Side chain by side chain: a minibinder for an anti-sigma factor antagonist

The target was an anti-sigma factor antagonist from Alphaproteobacteria.

Target sequence: MDLTTEHQGNQFTAFLSGQLKYQDNTEFRRLIEEINAAKVRNCVFDLSQLTAIDSAGLGMLVIASDNSETHGWEIVLRGVKGQVRKVLDLSRFDKLMTVIPDPSGE

Starting minibinder sequence: GVTVDVIMDEPSDELVDLERARREARRVVRRLARRFPWIRRFERRITREIVEAMERSGADEIVGVMAKPISKDLVHAFLELANGSFLFVIIELN

Predicted structure:
């Protein structure tokens, strides 16, 4: 996984690319700590460049949701498509957090 | 009925002690059933699905369990396996 971030006002944006898998756990937990410390109102996880997610990756998103509740920020996933969309749909992540499909329809 | 889906990490060819895996999976499912009583009706099916996923992952011990109620009829169970892999189990009452 490659990761870039933006923090503007009350919004934190994390752009994830490649694949979100077990080996990304340390970097992802550091990201969550950074978001918690930023005291933002919401955090957007842009997944438009993410091509795959596995069980550990889903667990990381659940941890992100738990942290958002504990630290008072809202969690939004955007740009979901392909395998990532299929997995998030199967697991009903839309009942846990805001999930915005890739608007391209392409 | 019940729908059980399991998402896993990379599969492994490592041999698995199926009796141990079954005991471990059964223990976890019984723990889930204490929190979500409707799961009790489907313990054998959920246990079987978890054991099959443990076998594909090459693990026969569960070292961590985190369960989240998504709704009254939907549970996420995130299982850490002893070999460092994970299972994401989706259990939905139909």
């Amino acid at each position: 996984m490659d990761l870039t971030t933006e923090h503007q006002g009350n919004q934190f944006t994390a752009f994830l690319s490649g694949q979100l898998k077990y080996q990304d756990n340390t970097e992802f937990r550091r990201l969550i700590e950074e978001i918690n410390a930023a005291k933002v109102r919401n955090c957007v996880f842009d997944l438009s460049q993410l091509t795959a997610i596995d069980s550990a990756g889903l667990g990381m998103l659940v941890i992100a949701s738990d942290n958002s509740e504990t630290h008072g920020w809202e969690i939004v996933l955007r740009g979901v498509k392909g395998q990532v969309r299929k997995v998030l749909d199967l697991s009903r992540f839309d009942k846990l957090m805001t999930v915005i499909p890739d608007p391209s329809g392409e | 009925g019940v729908t059980v889906d399991v998402i896993m990490d990379e599969p492994s060819d490592e041999l698995v002690d199926l009796e141990r895996a079954r005991r471990e999976a059964r223990r976890v499912v019984r723990r889930l059933a204490r929190r979500f009583p409707w799961i009790r009706r489907f313990e054998r099916r959920i246990t079987r699905e978890i054991v099959e996923a443990m076998e594909r992952s090459g693990a026969d011990e569960i070292v961590g369990v985190m369960a989240k109620p998504i709704s009254k009829d939907l549970v996420h169970a995130f299982l850490e396996l002893a070999n460092g892999s994970f299972l994401f189990v989706i259990i939905e009452l139909n």

Every structure and binding effect described here was predicted by computation, not measured.

The first variant, I70V, was predicted to strengthen binding and became the baseline, the design on which further mutations were made and judged. On the binder's second strand, valine lay against the target's Lys95 and Leu96 just as isoleucine had. New contacts appeared elsewhere, including one between binder Met66 and target Ile63, but none clearly explained the gain.

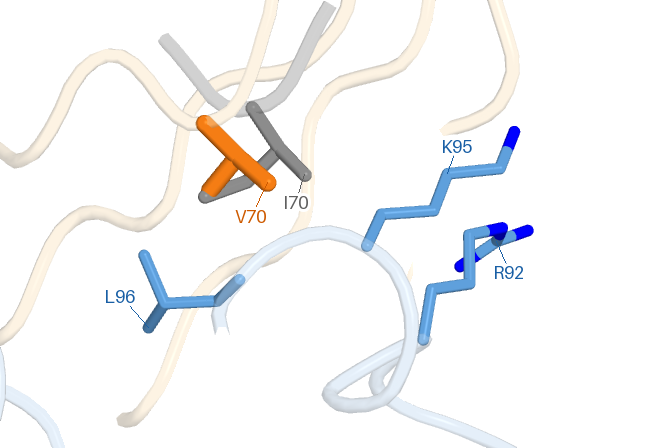
I70V, with the old side chain in gray, the new one in orange, and target Arg92, Lys95 and Leu96 in blue. Only one of the repeated predictions is pictured each time, with dashes for its possible hydrogen bonds; some don't hold up in repeat predictions, and the text doesn't count them.

F88L weakened predicted binding sharply. From the fourth strand, Phe88 had spread across the target's Ser55, Leu58, Gly59, Val62 and Phe93, whereas leucine reached only Leu58. Glycine leaves a hollow on a helix surface, and a broad ring probably filled it better.

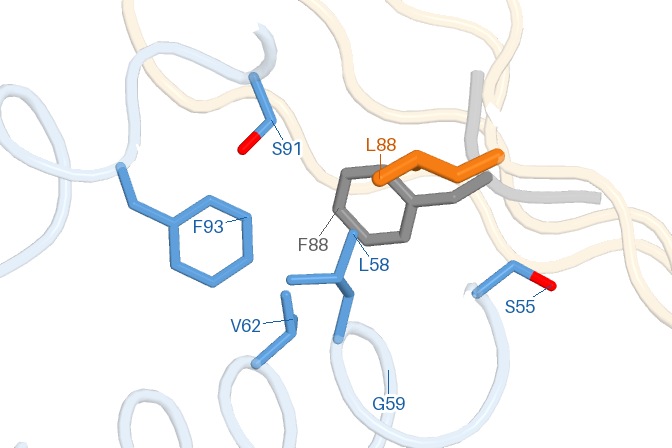
F88L beside target Ser55, Leu58, Gly59, Val62 and Phe93.

Together, F78M and E92P were predicted to weaken binding greatly. On the third strand, Met78 kept phenylalanine's contact with target Gly59 but lost Ala56. On the fourth, Pro92 gave up glutamate's salt bridges to target Arg92 and Lys95. Proline also tends to disrupt strands, though neither mutation could be blamed alone.

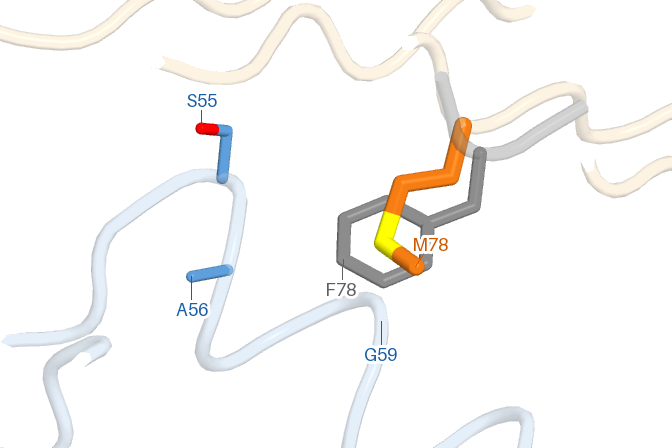
F78M beside target Ser55, Ala56 and Gly59.

With L74D, modelled binding weakened. Leu74, on the third strand, had rested against target Arg92 and Lys95, and aspartate traded that packing for a salt bridge to Lys95. Both target residues have long hydrocarbon stems, and covering these may have mattered more than pairing with a charge.

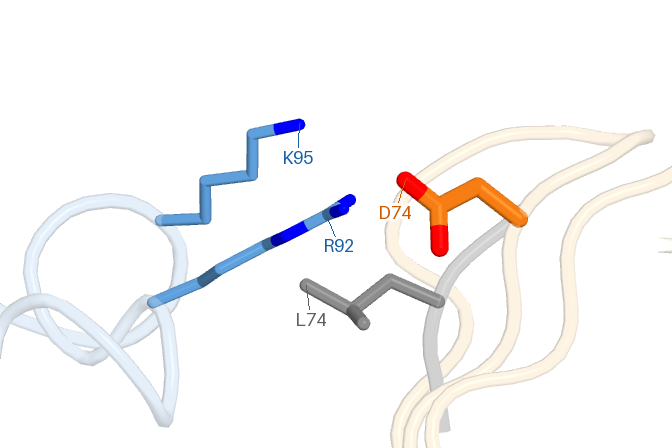
L74D with target Arg92 and Lys95.

F86S was predicted to strengthen binding by a large margin and was carried forward. Phe86, on the fourth strand, had touched target Tyr22 and Ala56 while its backbone hydrogen-bonded to Ser55. Serine lost the packing, kept the backbone bond and added its own bond to Ser55. The binder's Asp9 and Phe78 also gained contacts with that residue, suggesting that the bulky ring had hindered a close fit.

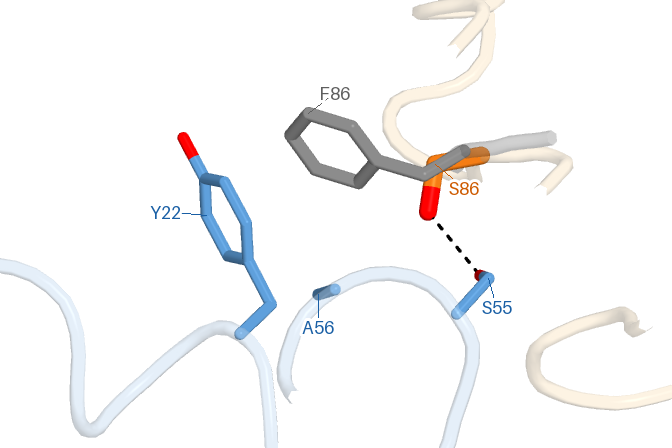
F86S near target Tyr22, Ser55 and Ala56.

Predicted binding fell steeply with K68L. Leucine preserved this second-strand position's packing against target Val62 and Leu96, but could not replace lysine's salt bridges to Asp66 and Glu69. That acidic stretch of helix appeared to need a positive partner.

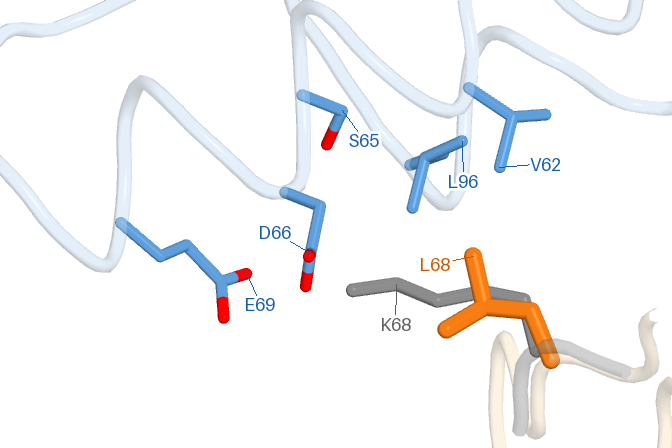
K68L with target Val62, Asp66, Glu69 and Leu96.

E92D left predicted binding about the same and was not kept. The shorter acid still paired with target Arg92 but lost the salt bridge to Lys95, which suggested that the latter was dispensable.

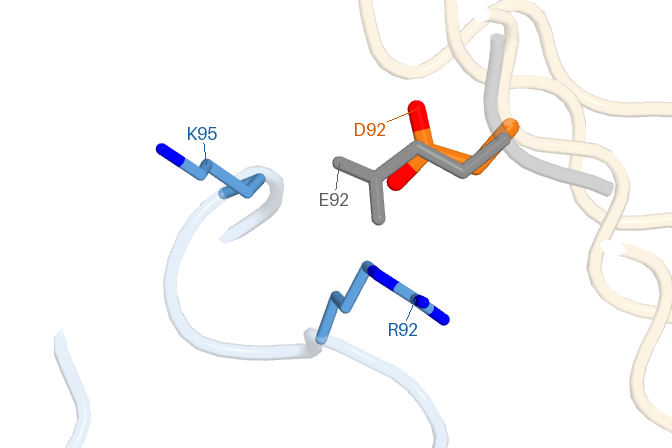
E92D beside target Arg92 and Lys95.

Combining M8S with E92W was predicted to weaken binding severely. In the baseline, Met8 on the first strand only grazed target Asp54 and Ser55, while binder Glu92 paired with target Arg92 and Lys95. The variant could not be placed reliably on the target, so its contacts were unknown, and losing the acid was only one possible cause.

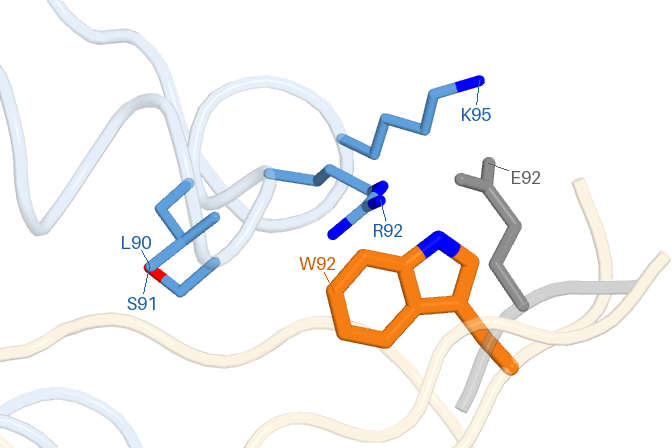
E92W, with the variant laid onto the earlier design's pose, near target Leu90, Ser91, Arg92 and Lys95.

M8S with L74W also made modelled binding much weaker. Ser8, like methionine, hardly met the target. Trp74 retained leucine's contact with target Arg92 but not Lys95, and binder Glu92 lost its salt bridges to both. The large ring may have disturbed this charged cluster, although its effect could not be separated from that of M8S.

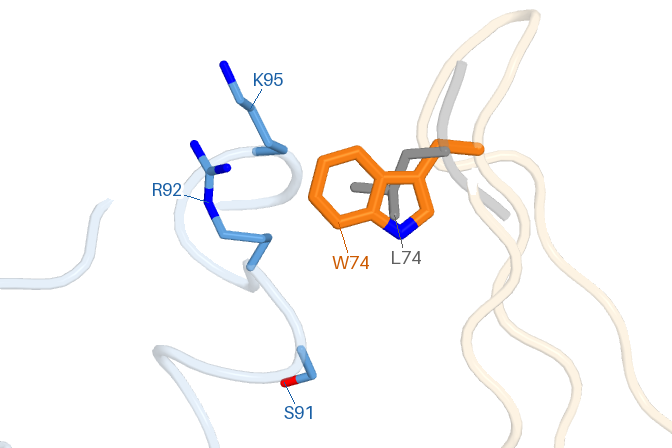
L74W near target Ser91, Arg92 and Lys95.

L87Q brought a large drop in predicted binding. Both leucine and glutamine at this fourth-strand position merely brushed target Ser55, and although binder Asp9 lost a backbone hydrogen bond to that residue, the contacts explained little. Side chains alternate sides along a strand, so Leu87 may have supported the binder's own core.

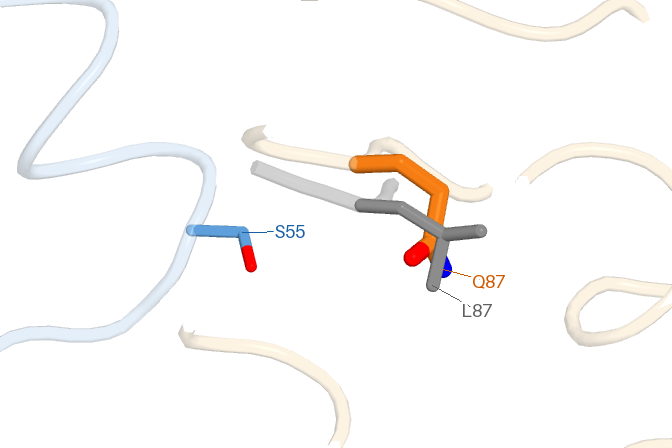
L87Q and target Ser55.

The pair D5V and D9S was predicted to strengthen binding, and both joined the baseline. On the first strand, Val5 gave up aspartate's salt bridge to target Arg92 and most of its contact with Leu90. In the following loop, Asp9 had sat close to the target's negatively charged Asp54. Ser9 packed against that residue instead, and although some hydrogen bonds were lost, binder Met8 gained a backbone-to-backbone bond with target Ser55. Relief of charge repulsion was a plausible reason, but neither mutation was tested alone.

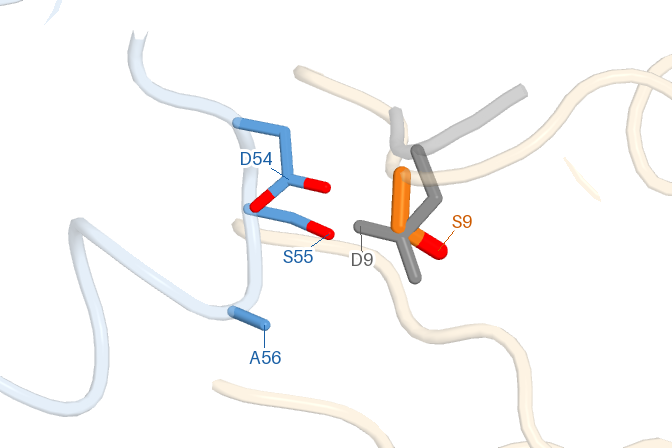
D9S beside target Asp54, Ser55 and Ala56.

I90T strengthened computed binding and was kept as well. Threonine sat on the fourth strand against target Ser91, as isoleucine had. Meanwhile binder Ile7 gained contact with target Val87, and binder Met66 lost target Val62. A smaller, more polar side chain may have suited the serine, though no new hydrogen bond appeared.

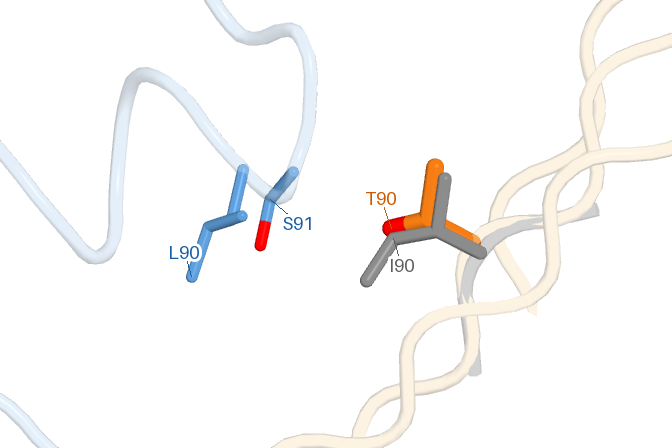
I90T with target Leu90 and Ser91.

F78Y made no appreciable difference to predicted binding, so phenylalanine stayed. In this baseline Phe78 packed only against target Ala56, while tyrosine also reached Ser55 and Gly59. Touching more of the target did not by itself make a better design.

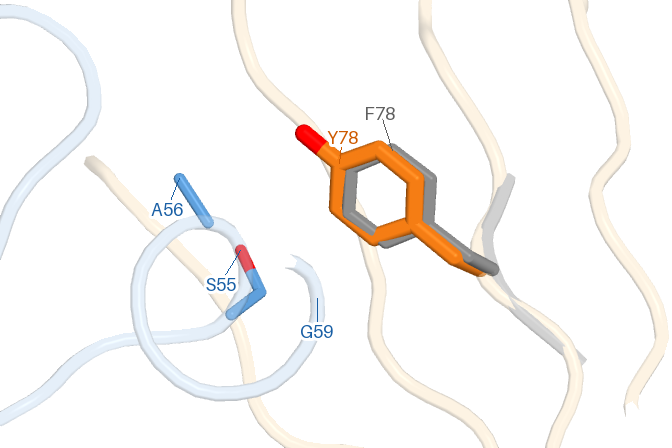
F78Y near target Ser55, Ala56 and Gly59.

Modelled binding held steady with E10D, which was set aside. The loop residue Glu10 had been near the like charge of target Asp54, and aspartate made no lasting contact. Any repulsion from this position was probably mild.

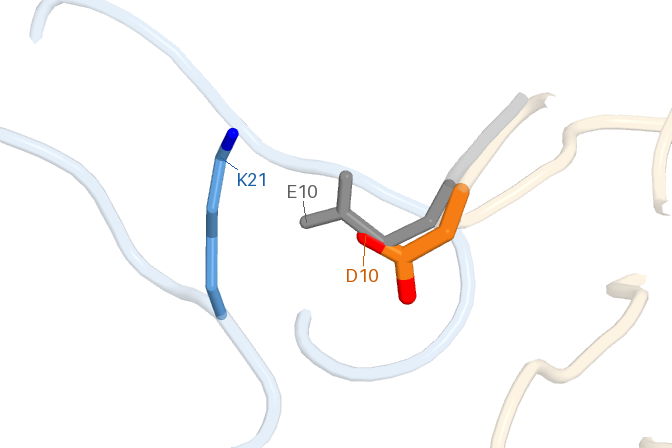
E10D and target Lys21.

Tried on the updated baseline, E92D again left predicted binding essentially unchanged, and glutamate remained. Aspartate lost the packing against target Arg92 but held the salt bridge, consistent with charge mattering more than length.

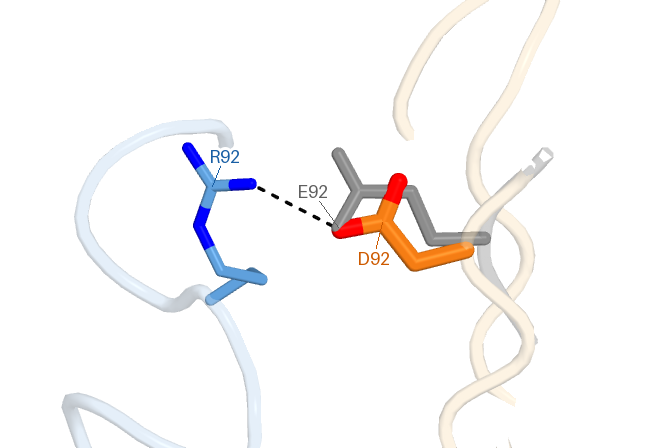
E92D with target Arg92.

V5T with F78Y was predicted neither to strengthen nor to weaken binding noticeably, and was not adopted. Thr5 settled against target Leu90, which valine had only skimmed, and Tyr78 again reached beyond target Ala56 to Ser55 and Gly59. The added contacts brought no evident benefit.

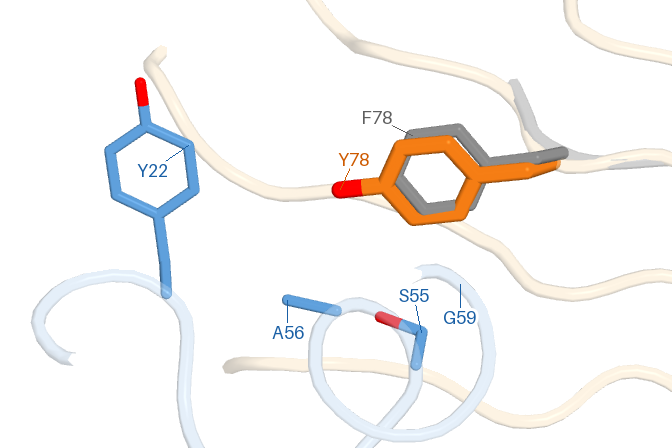
F78Y among target Tyr22, Ser55, Ala56 and Gly59.

The best design overall carried D5V, D9S, I70V, F86S and I90T. Its interface was modelled with confidence, and it was predicted to bind far more strongly than the start.

Final sequence: GVTVVVIMSEPSDELVDLERARREARRVVRRLARRFPWIRRFERRITREIVEAMERSGADEIVGVMAKPVSKDLVHAFLELANGSSLFVTIELN

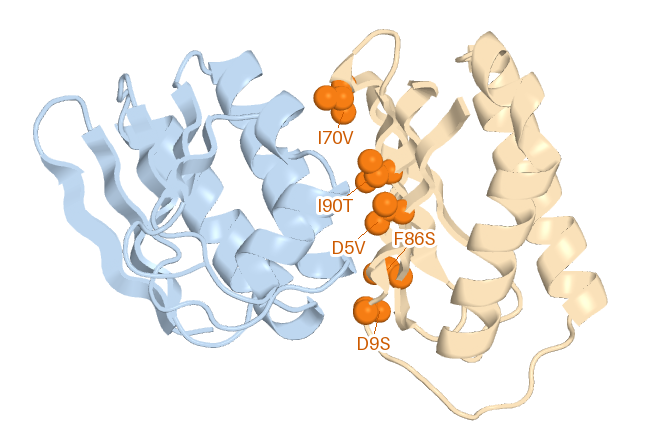
The whole final complex, with the target in pale blue, the binder in pale orange and side chains that differ from the start as orange spheres.

Against this target, the predictions favored a binder with a broad aromatic ring at position 88, over target Leu58, Gly59, Val62 and Phe93. Around it, they favored a positive charge at 68, facing target Asp66 and Glu69, and an acid of either length at 92, facing target Arg92. Valine at 70 and leucine at 74 suited the surface around target Lys95, and either phenylalanine or tyrosine served at 78. Small hydroxyl-bearing residues were preferred opposite the target's serines, with Ser86 at target Ser55 and Thr90 at target Ser91. A neutral residue at 9, beside target Asp54, was favored too, though only tested alongside D5V.

The predictions argued against replacing the binder's Phe88 or Lys68 with leucine, and against a bulky ring at 86, an acid at 74 or glutamine at 87. Proline or tryptophan at 92, tryptophan at 74, methionine at 78 and serine at 8 appeared only in unfavorable pairs, so the case against each was less certain.